Stepwise mutation of a minibinder against RuvC

The target is the bacterial Holliday junction resolvase RuvC.

Target sequence: MILGISTTKSAVVIAETKGAGDKFVITAIRPIPFQVRSGDDLAELLQSLITLFDRKSKGAGSVIALLKCSSGRFGSCLEAIKGEAMIELAALQRGLRVVKVAPQSLKKTLGCATDQKWRARAGELFNSDGKRPNWSKGAAGAVAVAFKVAGE

Starting binder sequence: QSAEERLERLERLALRIFMRSAMEYYLEDKKNAKSGDGDGDDGDKPISEAEFREFMEEALKEFRADLEALRQ

A model of the two together, with the target as the first chain:
């Protein structure tokens, strides 16, 4: 099982997936509400992640695929970096391997056409009917990063 | 190992992860500004190394305060 994770301003979005390539299946998309207003928010996030990882990591070889923030400005990623630290900490506490992925590497994996944005291509592959929840709010990234790590 | 010692180790580990991630983002931001492959426009000026160090001092101070909540 791969847990693909993408952090937005207001949520940590987790895609639960199985298989790879043509056998790749998305079994759930789960937003965890998250906004850093105080350390209590980080503590709540950490506990939610530990609880989720305990529940979902029963199989050997479970991996966390973490999509790095790509806002383009360092200062605007600070809250994402705090959230990512909680994700990595929770994974460490549960003995899960974390694979971090830069968003620009997704173009090749998804087979983007010339000048095609990777989010658009992910939609073609994994959300063609437009019905997946939170697609534009982190889920596309969570699914795409899981797909990349699953194929490795 | 006492519960307090475990929480102190957890805090140090969280800080180390945060610092490494921040350095990775800084280096990527610098590279993207040079290539022009960033997301924004006028807000994409790369920060200097001195500005990054100053920012990181404040960010680490803030994150340490945030992590006190883990001790409850």
């Amino acid at each position: 099982m791969i847990l693909g994770i993408s952090t937005t301003k207001s949520a940590v979005v987790i895609a639960e997936t199985k298989g790879a390539g043509d056998k790749f299946v998305i079994t759930a998309i789960r937003p965890i509400p998250f906004q850093v207003r105080s350390g209590d928010d980080l503590a709540e996030l950490l506990q939610s992640l530990i609880t989720l990882f305990d529940r979902k990591s029963k199989g050997a070889g479970s991996v966390i695929a973490l999509l790095k923030c790509s806002s383009g400005r360092f200062g605007s990623c600070l809250e994402a970096i705090k959230g990512e630290a909680m994700i990595e900490l929770a994974a460490l506490q549960r003995g899960l391997r974390v694979v971090k992925v830069a968003p620009q590497s997704l173009k090749k994996t998804l087979g983007c056409a010339t000048d095609q944005k990777w989010r658009a291509r992910a939609g073609e592959l994994f959300n063609s009917d437009g019905k997946r929840p939170n697609w534009s709010k982190g889920a596309a990234g969570a699914v795409a990063v899981a797909f990349k790590v699953a194929g490795e | 190992q006492s519960a307090e010692e475990r929480l102190e180790r957890l805090e140090r580990l969280a800080l180390r992860i945060f610092m490494r991630s921040a350095m990775e983002y800084y280096l990527e931001d610098k590279k993207n500004a040079k290539s022009g492959d960033g997301d924004g426009d006028d807000g994409d000026k790369p920060i200097s190394e001195a500005e990054f160090r100053e920012f990181m001092e404040e960010a680490l101070k803030e994150f340490r305060a945030d992590l006190e909540a883990l001790r409850q």

Every structure and outcome described here is computed, and none rests on a binding measurement.

Step 1 mutates the binder from G to D at position 43, and the variant ranks about level with the starting design. The loop glycine has no stable partner, while the aspartate makes a backbone hydrogen bond to target R73. That bond brings no evident benefit, and the starting design remains the incumbent, the best design so far and the parent of the next variant.

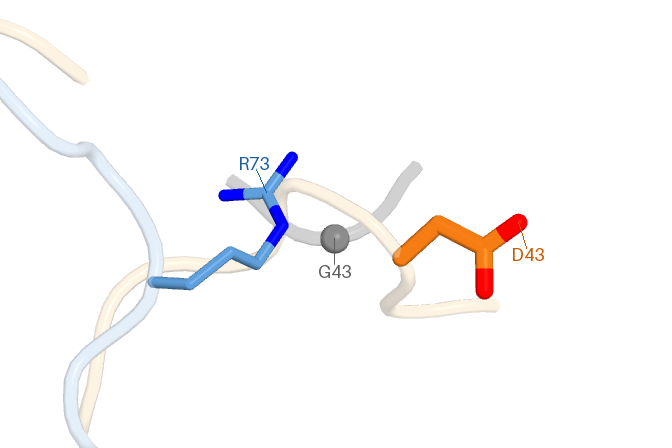
G to D at position 43 beside target R73, with the old side chain gray, the new one orange and the target blue. These views use one predicted model apiece and draw its polar contacts as dashes; only those that persist from model to model count as bonds in the text.

Step 2 combines E to D at position 62, A to S at position 69 and L to R at position 70, and predicted binding is weaker. In the second helix, binder D62 keeps the salt bridge to target K82 but lies near the like-charged target E79. Binder S69 hydrogen-bonds to the backbone of target G39, which the alanine rested against. The arginine gains a salt bridge to target D40 but gives up the leucine's contact with target L46. Charge repulsion or lost nonpolar packing could outweigh the new polar bonds.

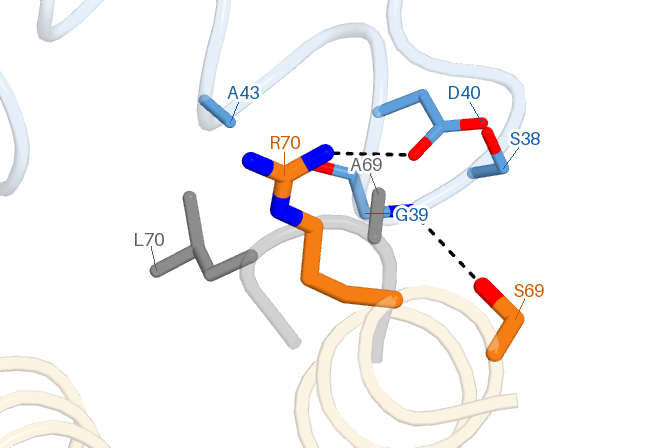
L to R at position 70 and A to S at position 69 near target G39, D40 and A43, with the old binder overlaid on the new pose.

Step 3, E to M at position 11, leaves the ranking essentially unchanged. Neither side chain at this first-helix site engages the target consistently, which probably explains why its charge is dispensable.

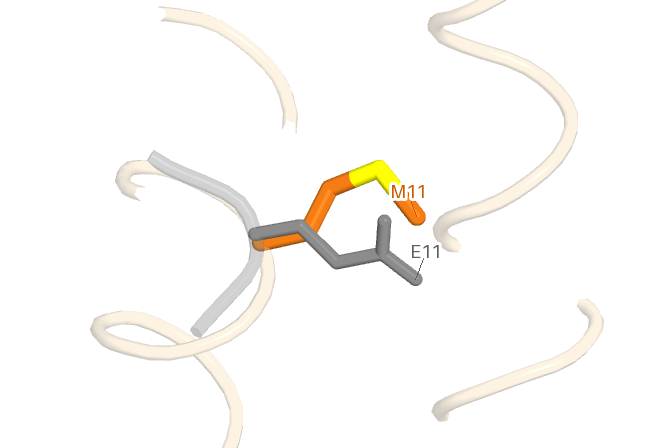
E to M at position 11, with no target residue near enough to draw.

Step 4 changes F to L at position 18 and scores far below the incumbent. The phenylalanine reaches from the first helix to target L78, I81 and K82. With leucine, the binder cannot be placed reliably, so no new contacts can be assigned. Both residues are hydrophobic, which suggests that this site needs the size or flat shape of the ring.

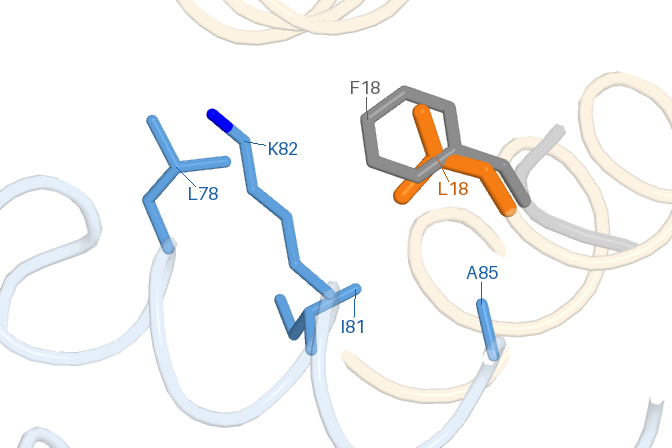
F to L at position 18 with target L78, I81, K82 and A85.

In step 5, D to S at position 29, D to F at position 39 and I to A at position 47 together rank worse. The new loop phenylalanine finds target C69 and C77, where the aspartate had no lasting contact. However, binder position 29 exchanges packing against target R73 for a glancing contact with S70, position 47 loses its faint touch on target F74, and binder L10 leaves target L89. The losses may outweigh the gain, but no single mutation can be blamed.

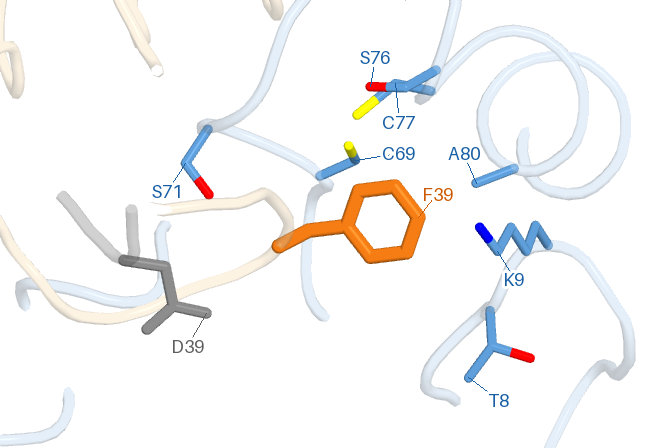
D to F at position 39 near target C69 and C77, with the old binder overlaid on the new pose.

Step 6 introduces E to I at position 28, with little change in predicted binding. A salt bridge from the first helix to target K68 gives way to packing against target K68, S70 and A102, and binder S21 gains hydrogen bonds to target K68 and E84. The salt bridge appears replaceable, and the incumbent stays.

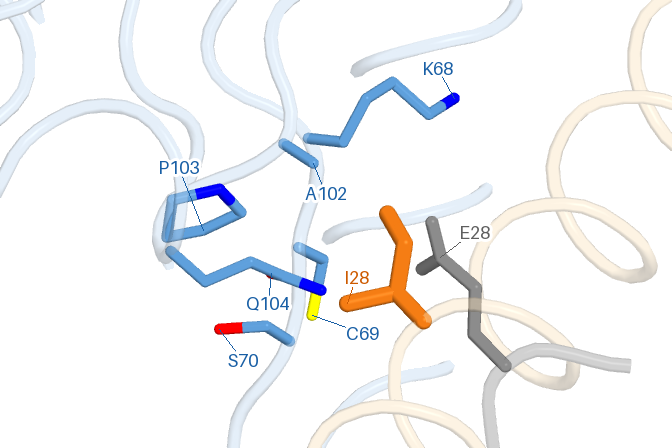
E to I at position 28 with target K68, S70 and A102.

Step 7 makes L to G at position 13, I to M at position 17 and A to G at position 69, and it scores below the incumbent. Binder position 13 loses nearly all its packing on target L89 and L92. The methionine keeps target A85 and E88 but trades L89 for L92, while binder position 69 now only brushes target G39 and D40. Thinner hydrophobic coverage is a plausible cause, and glycine also tends to destabilize helices.

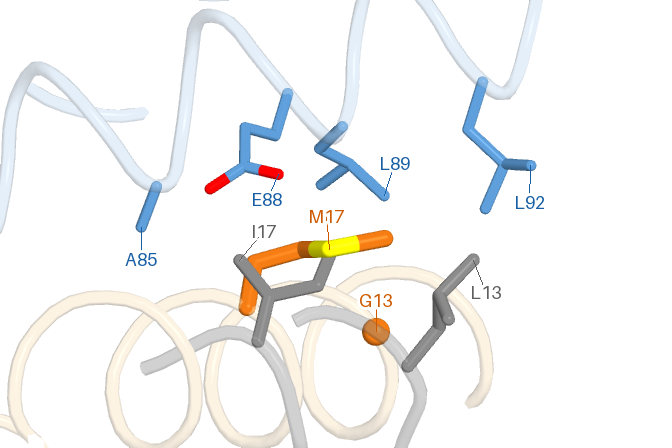
I to M at position 17 and L to G at position 13 with target A85, E88, L89 and L92.

Step 8, E to D at position 28, ranks on a par with the incumbent. The shorter acid still forms the salt bridge to target K68. Added links from binder S21 to target K100 and from binder D39 to target R119 give no clear advantage.

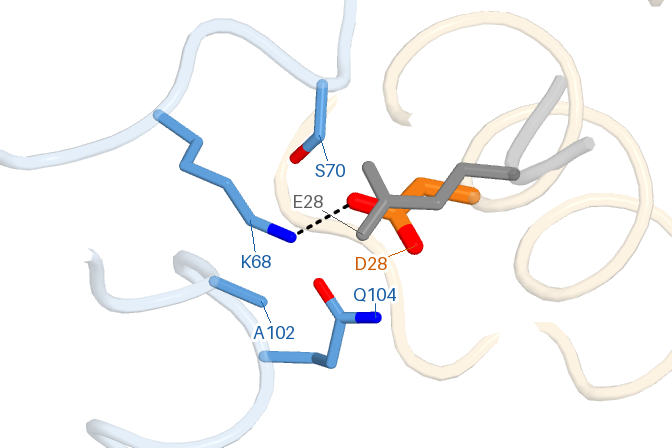
E to D at position 28 near target K68 and S70.

Step 9 joins Y to F at position 26, E to V at position 28 and D to Q at position 29, and predicted binding stays about the same. Binder position 26 has no regular partner in either form. The valine meets target S70 in place of the K68 salt bridge, and position 29 moves from packing on target R73 to a hydrogen bond with the G72 backbone. This stretch of the first helix seems to accept several chemistries.

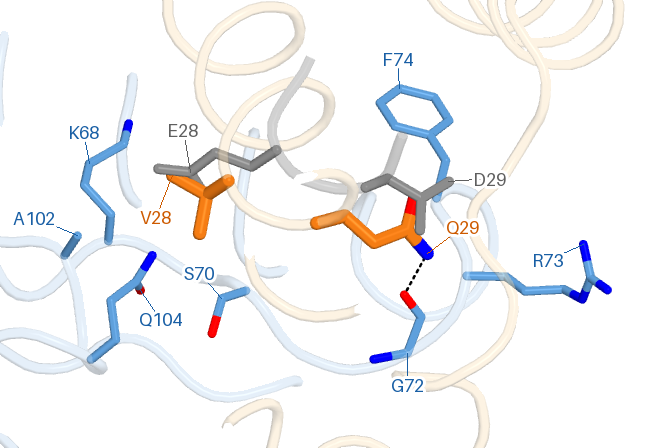
E to V at position 28 and D to Q at position 29 with target K68, S70, G72 and R73.

Step 10 mutates F to Q at position 55 and scores level with the incumbent. From the second helix, the phenylalanine touches target F74 and L78, whereas the glutamine retains only F74. Unlike the ring at binder position 18, this one appears dispensable, although the mutation is not adopted here.

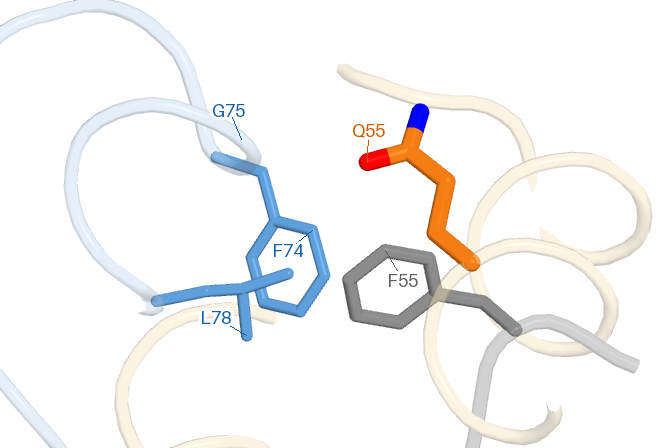
F to Q at position 55 with target F74, G75 and L78.

Step 11 changes I to F at position 17, and predicted binding is stronger. The phenylalanine preserves the isoleucine's contacts with target A85, E88 and L89 and extends to L92. Elsewhere, binder S21 gains a hydrogen bond to target E84, and binder F63 loses target M86. The likely benefit is broader coverage of a largely nonpolar face of the target helix. This variant becomes the incumbent.

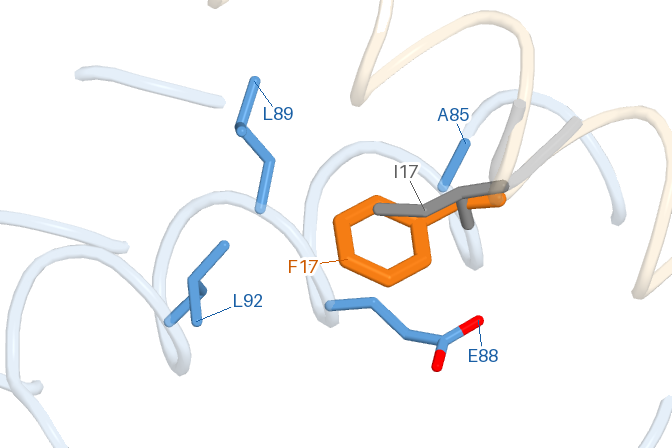
I to F at position 17 with target A85, E88, L89 and L92.

Step 12 combines E to N at position 24, E to M at position 51 and D to Q at position 66, and the ranking barely moves. Binder position 24 loses its salt bridge to target K100, position 66 replaces its salt bridge to target K82 with a hydrogen bond, and position 51 stays unengaged. Neither charge pair seems essential, though new packing by binder S21 and F63 may compensate.

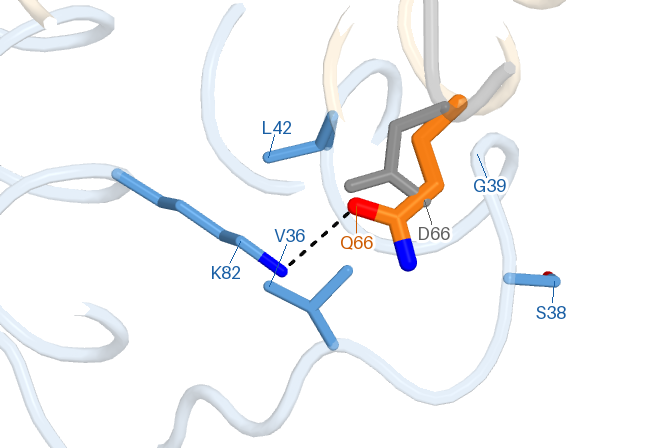
D to Q at position 66 with target V36, G39, L42 and K82.

With A to L at position 14, F to Y at position 17 and D to N at position 29, step 13 ranks worse. The leucine settles on target A85, which the alanine only grazed, and binder position 29 has no stable contact before or after. The tyrosine hydrogen-bonds to target K68 and E84 and leaves L89 and L92, while binder L13 also loses target L92. The hydroxyl may draw the ring away from the nonpolar patch, but its effect is not isolated.

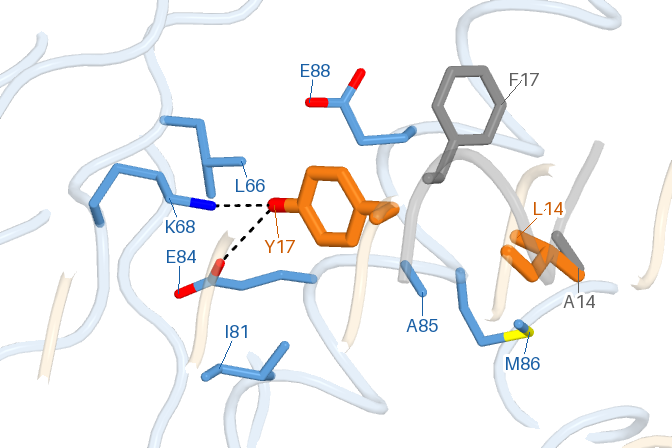
F to Y at position 17 and A to L at position 14 with target K68, E84, A85 and E88.

Step 14, Y to W at position 25, scores above the incumbent. In the incumbent's model, this first-helix tyrosine lies along a target loop and hydrogen-bonds to its backbone from S71 to F74. The tryptophan lacks those bonds in this prediction but keeps the packing against target R73, F74, C77 and I81. The contacts alone do not explain the gain, although the larger ring may fill the site more closely. The mutation is carried forward.

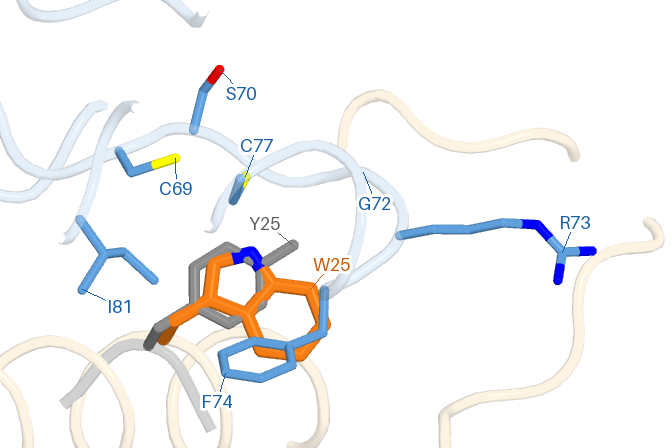
Y to W at position 25 with target R73, F74, C77 and I81.

Step 15 introduces F to W at position 17, and predicted binding is weaker. The tryptophan still reaches target E88, L89 and L92 but loses A85, and binder L13 separates from target L92. The bulkier ring may sit less well against this helix and disturb its neighbor.

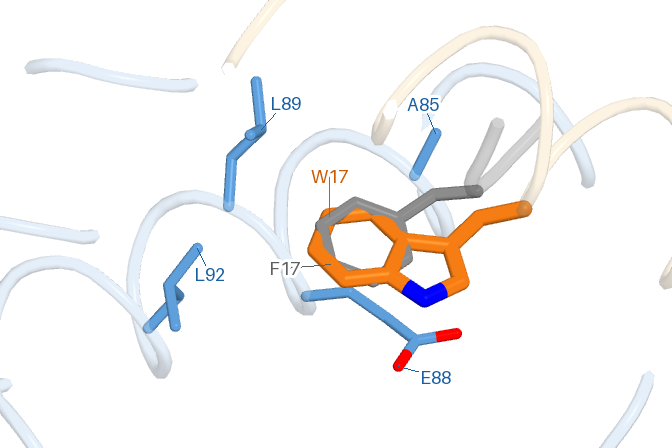
F to W at position 17 with target A85, E88, L89 and L92.

Step 16 mutates D to G at position 41 and ranks much like the incumbent. Neither loop residue holds a contact with the target, and new packing between binder A59 and target F74 has no apparent effect.

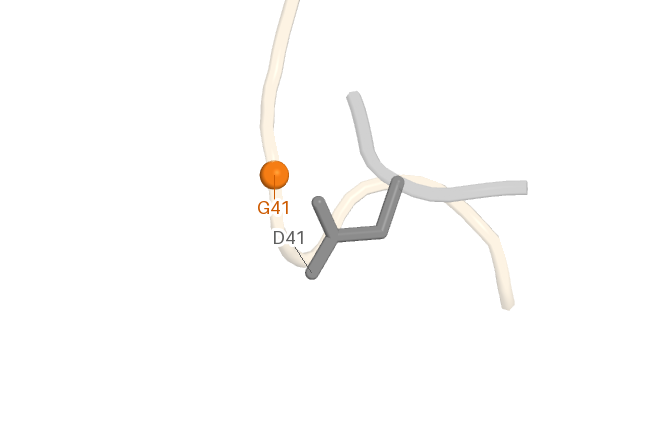
D to G at position 41, with no target residue near enough to draw.

Step 17 makes A to L at position 22, D to K at position 37 and F to Q at position 55, leaving predicted binding roughly unchanged. The leucine adds target I81 to the alanine's contact with F74, and loop position 37 loses a marginal contact with target Q104. Binder position 55 stays on target F74, but binder M56 leaves it. These shifts may be minor or may cancel, and the incumbent is retained.

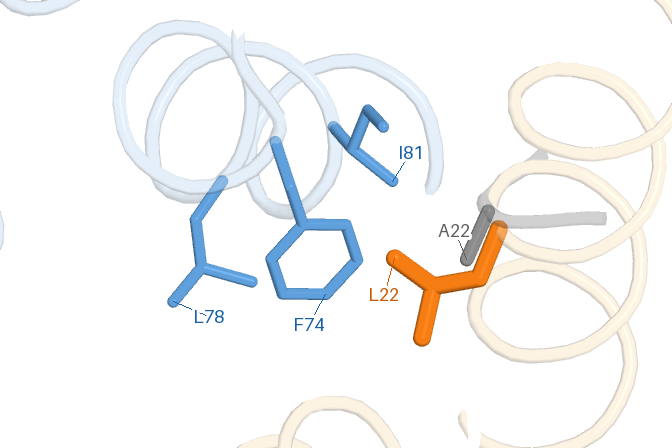
A to L at position 22 with target F74, L78 and I81.

Step 18 combines L to Y at position 13, N to K at position 32 and F to Q at position 55, and it ranks better. The tyrosine rests on target L92, where the leucine touched both L89 and L92. The lysine hydrogen-bonds to the backbone of target S70, replacing a slight contact with Q104, and binder E28 gains a hydrogen bond to target Q104. Binder position 55 keeps target F74. Since that glutamine was neutral in step 10, positions 13 and 32 are likelier sources of the gain, but neither is tested alone. All three mutations pass into the new incumbent.

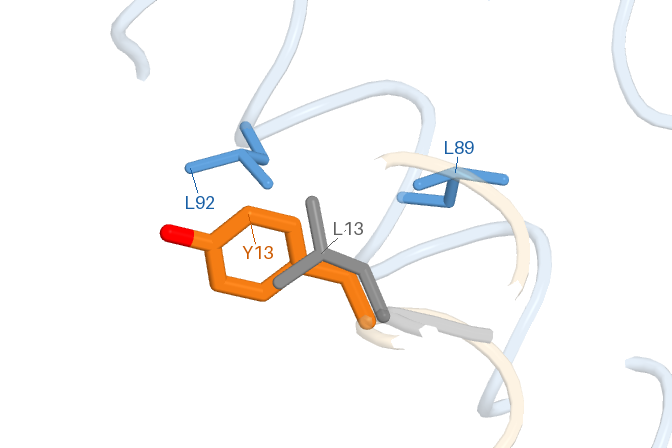
L to Y at position 13 with target L89 and L92.

Step 19 applies F to W at position 17 to this incumbent and scores far below it. The tryptophan keeps target A85 and E88 but turns from L89 and L92 toward L66, E84 and K100, and binder S21 loses its hydrogen bond to target E84. As in step 15, the ring fails to span the phenylalanine's patch. Its more charged surroundings here may explain the larger penalty.

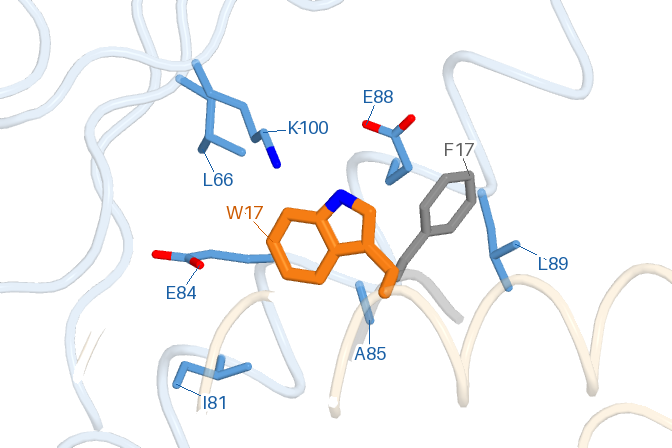
F to W at position 17 with target L66, E84, A85, E88, L89 and K100.

The best design overall comes from step 18 and ranks far better than the start, with a confidently predicted interface. It carries L to Y at position 13, I to F at position 17, Y to W at position 25, N to K at position 32 and F to Q at position 55.

Final binder sequence: QSAEERLERLERYALRFFMRSAMEWYLEDKKKAKSGDGDGDDGDKPISEAEFREQMEEALKEFRADLEALRQ

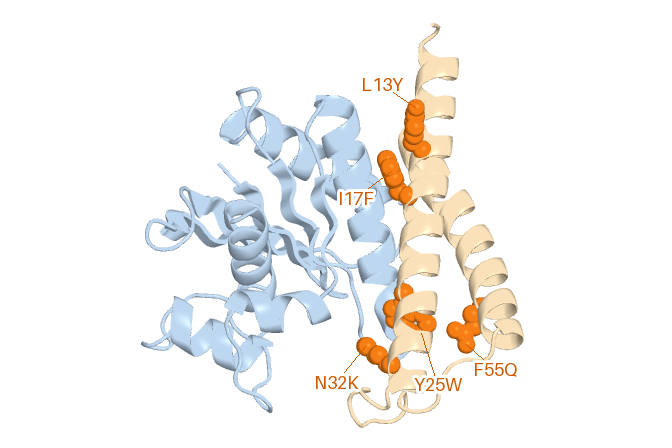
The final complex, with the target pale blue, the binder pale orange and the side chains that differ from the start as orange spheres.

Against RuvC, the predictions favor an interface carried by aromatic side chains on the binder's first helix, each sized to its site. Phenylalanine at position 17 covers target A85, E88, L89 and L92, phenylalanine at position 18 lies against target I81 and K82, and tryptophan at position 25 meets the target loop around R73 and F74. Tyrosine at position 13 and lysine at position 32 are favored only as part of a combination. On the second helix, the models retain nonpolar packing by binder F52, F63 and L70 and acids near target K82, though these are not tested individually.

The predictions tolerate varied side chains at binder position 28 and glutamine at position 55, and they show little reward for simply adding polar contacts. They disfavor leucine at position 18 and tryptophan at position 17. On the less direct evidence of combined mutations, they also argue against tyrosine at position 17, glycine at helical positions 13 and 69, and arginine at position 70.